The starting design was a nanobody (VHH) directed against a bacterial glutaredoxin. All structures and binding effects described here were computed, and would need confirmation by experiment. Residues are numbered sequentially along each chain, not by an antibody scheme.

Target sequence: MATVEIYASPYCGYCHRAKRLLQDRNIPFEEIDVVMDPKRRQEMVQRAGGAQTVPQVFINGRHIGGSDQLAELDRAGRLQALLDTPENAAGADPA

Starting nanobody: QWQLVESGGGLVQAGGSLRLSCTASGFTKSISLMGWYRQTAGNEREWVAFIVQTGPRPYADSVKGRFTISRDNAKNTVYLQMNSLKPEDTAVYYCATLDRIPGGEYLYWGQGTPVTVSS

In silico complex, binder last:
């Protein structure tokens, strides 16, 4: 089962586009609100290699990028392959 | 160039009131969110209150019933009315806005306005 995380704001248009893409494909995801929790914004920046905008998408811990990068991945037919690479490592921490 | 200009901070005794103002300029025409964070000494910055253009006005639990956020859309200005102030409200208060840029949305911060509540 894939782990999909999106750092977002519920009031952000690009964030809505990324979420809608995932929803349209019935891909479940965890939304992390960086406006209400500034600590999680710093976490996003670190995990995203310094990127400071929302949204930022992670699939099985791998940084995908923002809304445009997710859309390109989907358009290229590569999204399902990333989802199908399971994060089934014994040492995975529940966060 | 964009600006967020805070004003209205200062020294006040416990039980008193202050009204903070923040005027946004130079942003795009579609500011989805404006509001306030604060940072107390030795702690991380925390959200206080936000106003969404056509939606809710969420408040942090610690300020509910004492603080009121409002907006003057004609002046692109948000206000924070702070009543029944406590020493725990002592912090630097930052205006914030979420604005669209290419590739995403960015959360902008003002310079901050210090508020000191003495007992």
């Amino acid at each position: 089962m894939a782990t999909v995380e999106i750092y977002a704001s519920p009031y952000c248009g690009y964030c809505h586009r990324a979420k809608r893409l995932l929803q349209d494909r019935n891909i479940p995801f965890e939304e992390i609100d960086v406006v209400m929790d500034p600590k999680r914004r710093q976490e996003m920046v670190q995990r995203a290699g310094g990127a400071q905008t929302v949204p930022q998408v992670f699939i099985n811990g791998r940084h995908i990028g923002g809304s445009d990068q997710l859309a390109e991945l989907d358009r290229a037919g590569r999204l399902q392959a990333l989802l199908d690479t399971p994060e089934n490592a014994a040492g995975a921490d529940p966060a | 160039q964009w600006q967020l200009v805070e004003s209205g901070g200062g020294l006040v005794q416990a039980g008193g009131s202050l009204r903070l103002s923040c005027t946004a300029s130079g942003f795009t025409k579609s500011i989805s969110l404006m509001g306030w964070y604060r940072q107390t000494a030795g702690n991380e910055r925390e959200w206080v209150a936000f106003i969404v253009q056509t939606g809710p006005r969420p408040y942090a639990d610690s300020v509910k019933g004492r603080f009121t956020i409002s907006r003057d859309n004609a002046k692109n200005t948000v206000y924070l009315q702070m009543n029944s102030l406590k020493p725990e409200d002592t912090a630097v208060y930052y205006c914030a806005t979420l604005d669209r840029i290419p590739g995403g949305e960015y959360l902008y911060w003002g310079q901050g306005t210090p508020v000191t509540v003495s007992s």

The nanobody met the target with both framework and loops. Framework Y37 hydrogen-bonded to the backbone of target V35 and lay against V35 and P38, while binder E44 touched target K39. Binder W47, F50 and P58 gathered around target M36, and binder V52 rested on target Y11. CDR3 ran along target C12 to Y14 and Q52 to V54, pairing backbones with V54. Each round modified the parent, meaning the best design up to that point.

## Round 1: positions 58, 103 and 105

The first round combined P58->L in CDR2 with G103->N and E105->H in CDR3. P58 had touched target M36, and G103 had grazed target Y14 and D68. E105 had contacted target C12 and hydrogen-bonded to the backbones of G13 and V54.

The variant underperformed the parent in silico and could not be placed reliably on the target. No single substitution could be blamed, and none was kept.

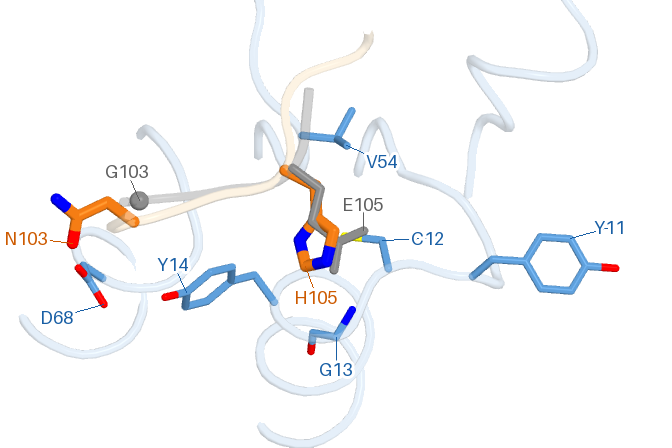
E105->H and G103->N near target Y11 to Y14, V54 and D68, with old side chains in gray, new ones in orange and target residues in blue. Throughout, dashed lines are the polar contacts of just the one model drawn; the text counts only contacts that most of the models share.

## Round 2: positions 33, 50 and 104

L33->I, F50->E and G104->L altered one residue in each CDR. F50 had covered target V35 and M36. The others had made only glancing contacts, L33 with target Y11 and V35, and G104 with target Y14, T53 and V54.

The set was predicted to be severely damaging, and no dependable binding arrangement emerged. A carboxylate facing two hydrophobic side chains was a plausible cause, although the other substitutions may have contributed.

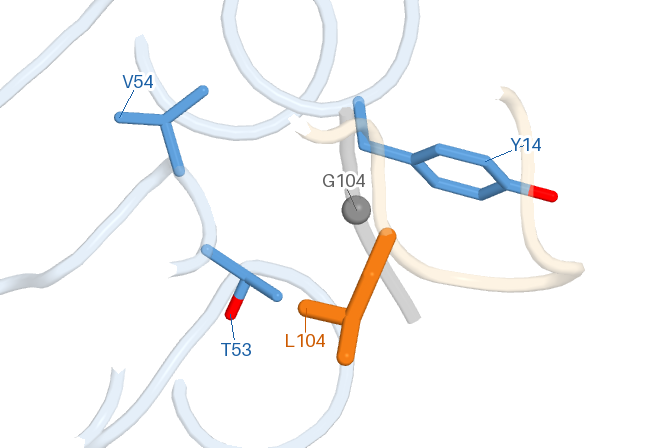
G104->L beside target Y14, T53 and V54.

## Round 3: position 50

F50->P alone replaced the CDR2 ring that lay over target V35 and M36. This design underperformed in silico, and its position on the target was uncertain. Proline probably covered less of the hydrophobic patch, and its lack of a backbone NH may have disturbed the binder's strand.

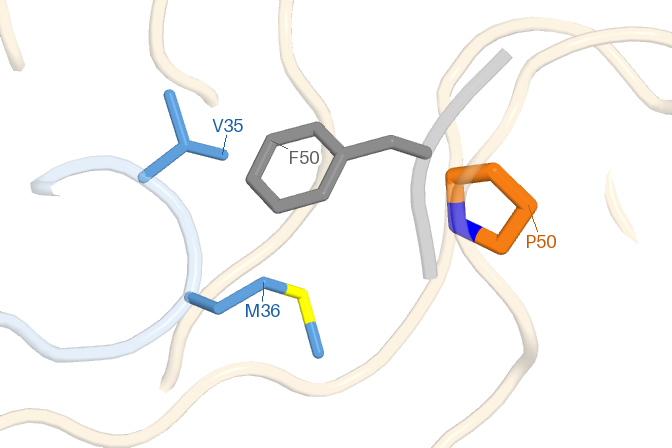
F50->P with target V35 and M36.

## Round 4: position 106

Y106->R changed a CDR3 tyrosine that had hydrogen-bonded to target Q52 and leaned on Q52 and T53. The variant outperformed the starting design by a wide margin in silico and became the parent.

R106 kept the bond and the contact with Q52 but left T53. Elsewhere, binder E44 formed a salt bridge with target K39 and binder W109 met target R41, while binder R100 lost target Y14. The flexible arginine may have satisfied the glutamine's amide while letting the framework settle against the target helix.

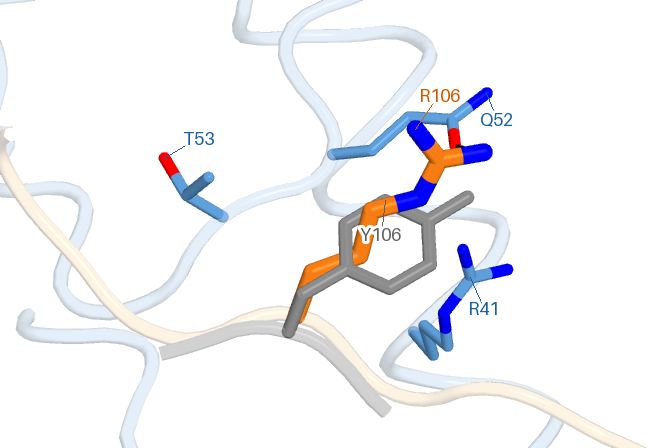
Y106->R with target R41, Q52 and T53.

## Round 5: position 105

E105->L put a branched hydrocarbon where the glutamate had touched target C12 and bonded to the backbones of G13 and V54. The substitution was predicted to be strongly damaging.

L105 retained the C12 contact and the backbone pairing with V54, but not the bond to G13. Leucine may have brought bulk up against the target's polar backbone without any hydrogen bond to compensate.

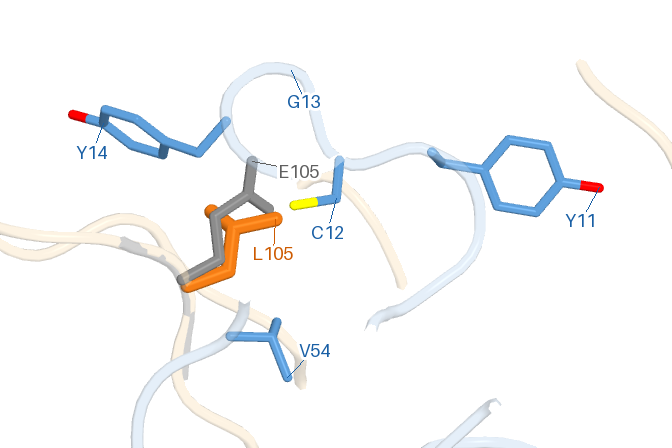
E105->L beside target Y11 to Y14 and V54.

## Round 6: position 103

G103->A added a methyl group to a CDR3 residue that had only brushed target Y14 and D68. In silico, the variant underperformed the parent.

A103 made just a faint contact with target T53. Binder R100 regained target Y14, but the salt bridge from binder E44 to target K39 disappeared. Even a small side chain here may have altered the loop and shifted how the nanobody sat.

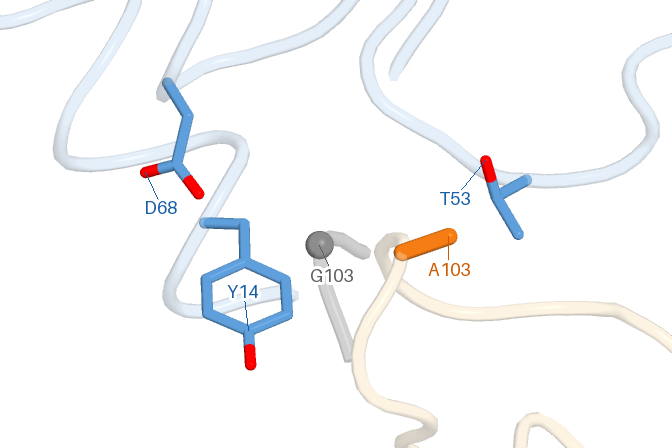
G103->A with target Y14, T53 and D68.

## Round 7: position 104

G104->N replaced the neighbouring glycine, which had skimmed target Y14, T53 and V54. The predicted damage was large, and no reliable complex was obtained. Despite its sparse contacts, glycine may have allowed a close approach or backbone turn just before binder residue 105 paired with the target.

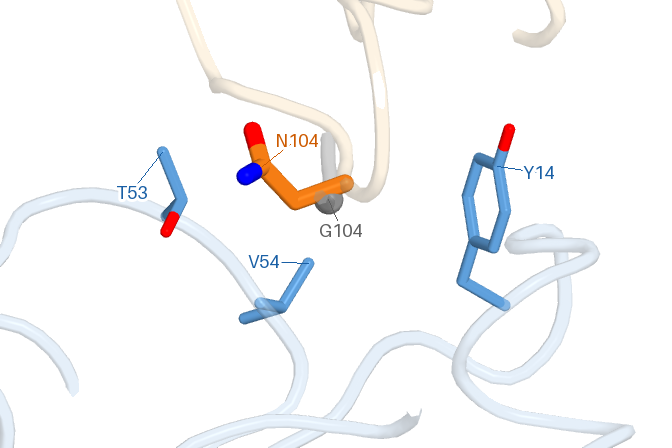
G104->N near target Y14, T53 and V54.

## Round 8: position 103

G103->R placed a long, positively charged side chain where the glycine had lightly touched target Y14 and the acidic D68. The variant fell far below the parent in silico.

R103 still only grazed those residues and formed no salt bridge. The loop had presumably given up glycine's conformational freedom for little in return.

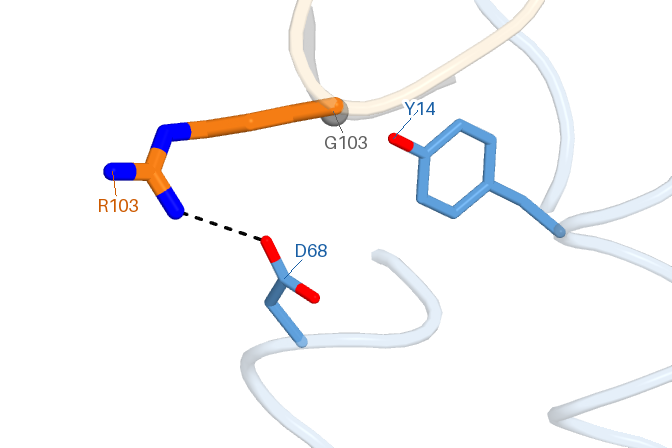
G103->R with target Y14 and D68.

## Round 9: position 32

S32->G removed a small CDR1 side chain at the edge of target Y11. This was predicted to be damaging, and the parent was retained.

G32 had no persistent contact, and binder P56 also lost its contact with target Y11. New contacts from binder L98 to target C12 and binder R100 to target Y14 did not compensate. A more flexible CDR1 may have loosened the packing around Y11.

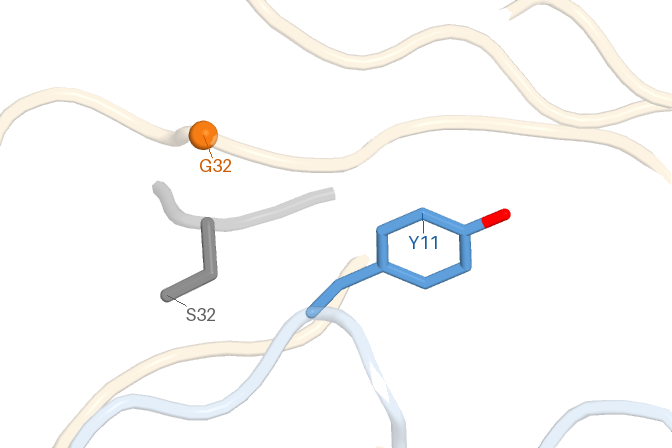
S32->G beside target Y11.

## Round 10: positions 52, 56 and 105

V52->L and P56->R changed two CDR2 residues resting on target Y11. They came with E105->A, at the position contacting target C12, G13 and V54. The combination was predicted to be tolerated, about level with the parent, and was not carried forward.

L52 stayed on target Y11, whereas R56 made no lasting contact. Binder S32 and L98 gained contacts with Y11, including a hydrogen bond from S32 to its backbone, and binder P58 left target M36. A105 kept the C12 contact and V54 pairing without the G13 bond. Gains and losses may have cancelled.

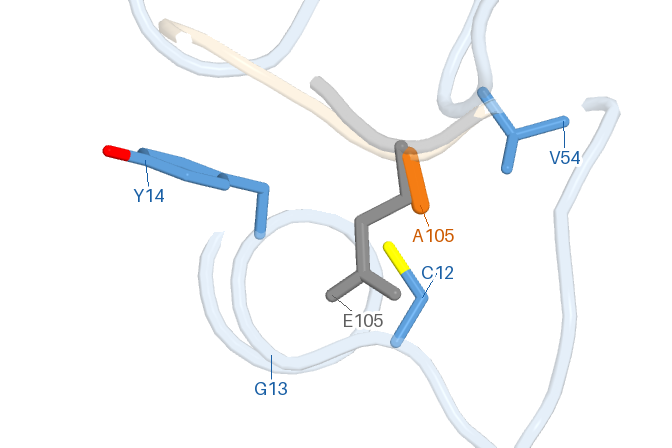
E105->A with target C12, G13, Y14 and V54.

## Round 11: positions 103, 105 and 106

G103->R, E105->D and R106->N all fell in CDR3. G103 had bordered target Y14 and D68, E105 had engaged target C12, G13 and V54, and R106 had bonded to target Q52.

The design underperformed heavily in silico, with no trustworthy placement on the target. G103->R had been very damaging alone and might have sufficed, so the effect of shortening the other two side chains remained unknown.

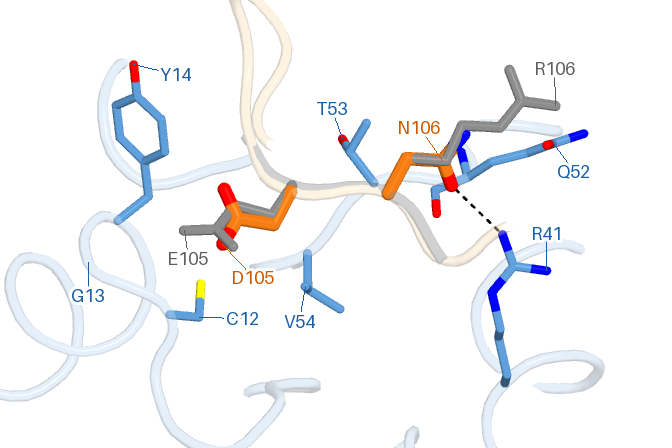
E105->D and R106->N with target C12 to Y14, R41 and Q52 to V54.

## Round 12: position 103

G103->F introduced an aromatic ring at the glycine bordering target Y14 and D68. The substitution was predicted to be highly damaging.

F103 did lie against target D68, but a nonpolar ring is a poor partner for a carboxylate. Together with the alanine and arginine results, this suggested that side chains were costly here, and large ones especially so.

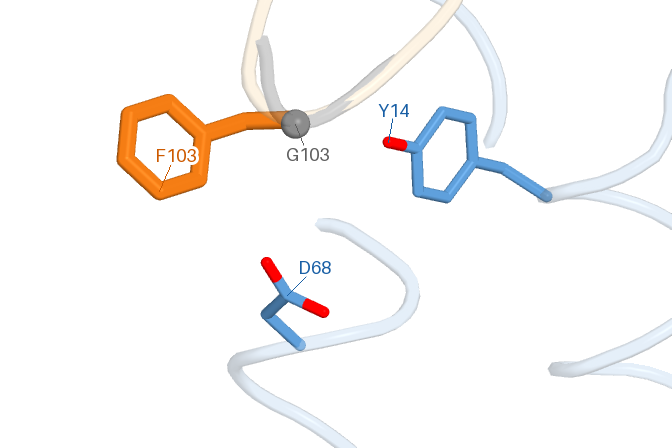
G103->F near target Y14 and D68.

## Round 13: positions 32, 58 and 99

S32->I, P58->K and D99->A were made together. S32 had just reached target Y11, P58 had contacted target M36, and D99 in CDR3 had no stable partner on the target. The variant outperformed the parent in silico, and all three substitutions were carried forward.

I32 packed against target Y11, K58 maintained the M36 contact, and A99 stayed out of contact. Target Y14 gained a contact from binder R100 and a hydrogen bond from the backbone of binder G103. Better hydrophobic cover of Y11 was one plausible reason and a resettled CDR3 another, but no substitution was tested alone.

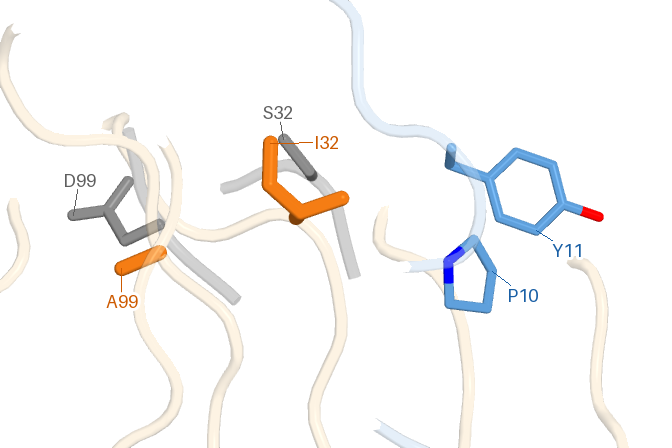
S32->I and D99->A with target P10 and Y11.

## Round 14: position 105

E105->A was now made on its own. In this parent, the glutamate hydrogen-bonded to target S9, touched C12 and paired backbones with V54. The substitution was predicted to be advantageous, and the variant became the parent.

A105 preserved the C12 contact and V54 pairing. The S9 bond was lost, as were the interactions of binder R100 and G103 with target Y14, so the contacts alone did not explain the gain. Alanine may have avoided the cost of partly burying a charge.

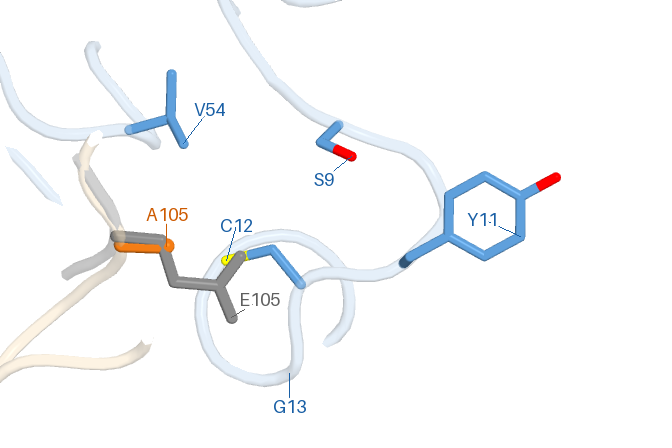
E105->A among target S9, Y11, C12, G13 and V54.

## Round 15: position 105

A105->L enlarged the residue that sat against target C12 and paired with V54. The leucine variant underperformed in silico.

Both interactions survived, and binder K58 picked up target M36, but binder L33 lost target V35 and binder F50 lost target Y11. As in round 5, leucine seemed a poor fit, here perhaps displacing packing elsewhere.

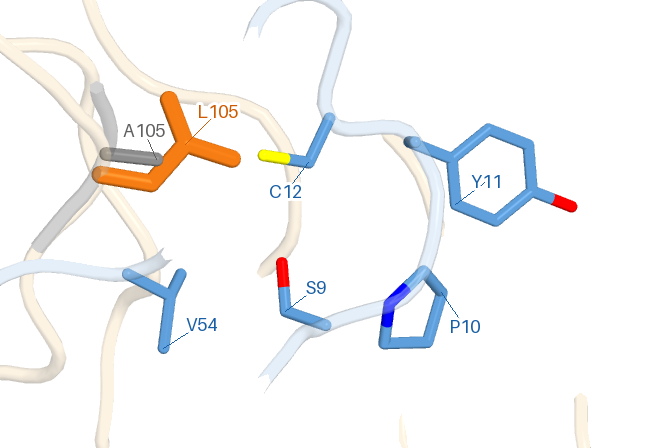
A105->L with target S9 to C12 and V54.

## Round 16: position 50

F50->H exchanged the ring that now spanned target Y11, V35 and M36 for a smaller, more polar one. It was predicted to be tolerated, with no clear change, and the parent kept phenylalanine.

H50 touched only M36. Binder L33 gained target Y11, while binder L98 lost target V35. A flat ring against the methionine may have been enough, which proline could not have provided.

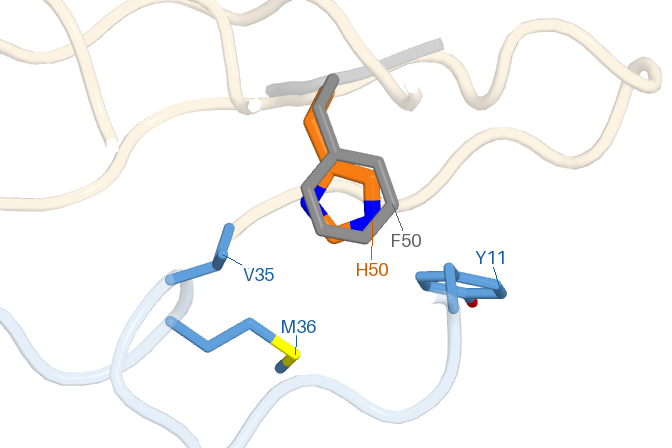
F50->H beside target Y11, V35 and M36.

## Round 17: position 104

G104->V added a branched side chain where the glycine lightly touched target Y14, V54 and P55. The variant underperformed the parent in silico and was set aside.

V104 lay against target T53, and the backbone of binder G103 bonded to target Y14. However, binder I101, L98 and E44 lost their respective contacts with target T53, V35 and K39. Valine appeared to gain its contact by disturbing the wider fit.

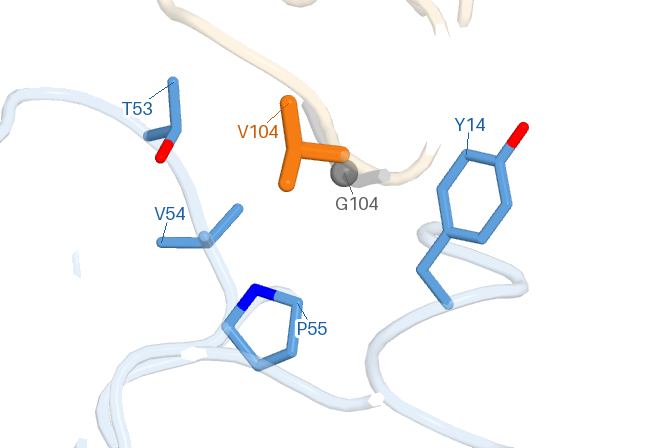
G104->V with target Y14, T53, V54 and P55.

## The resulting design

The best design came from round 14 and carried S32->I, P58->K, D99->A, E105->A and Y106->R. It far outperformed the starting design in silico, and its interface was predicted with confidence.

Final sequence: QWQLVESGGGLVQAGGSLRLSCTASGFTKSIILMGWYRQTAGNEREWVAFIVQTGPRKYADSVKGRFTISRDNAKNTVYLQMNSLKPEDTAVYYCATLARIPGGARLYWGQGTPVTVSS

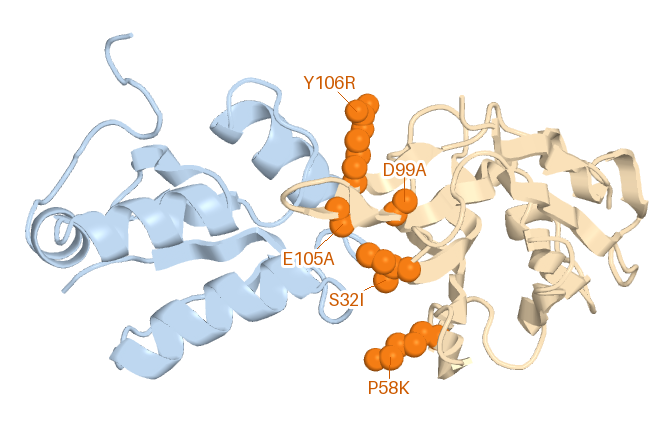
The whole final complex, with the target in pale blue, the binder in pale orange and side chains that differ from the start as orange spheres.

The predictions favored hydrophobic and aromatic cover for target Y11, V35 and M36. Binder I32, F50 and V52 surrounded Y11, binder L33, F50, L98 and L107 met V35, and binder W47 and F50 lay on M36. Position 50 accepted phenylalanine or histidine but not proline, and glycine was disfavored at 32. Framework Y37, E44 and W109 contacted target P38, K39 and R41, with Y37 also bonding to the V35 backbone, although these binder positions were never varied.

In CDR3, where I101 rested on target T53, the predictions favored arginine over tyrosine at 106 as the partner for target Q52. They favored a small alanine at 105, touching target C12 while its backbone bonded to V54, and disfavored leucine there. Positions 103 and 104 were best left as glycine: every replacement tried was predicted to be damaging, even when it added a contact.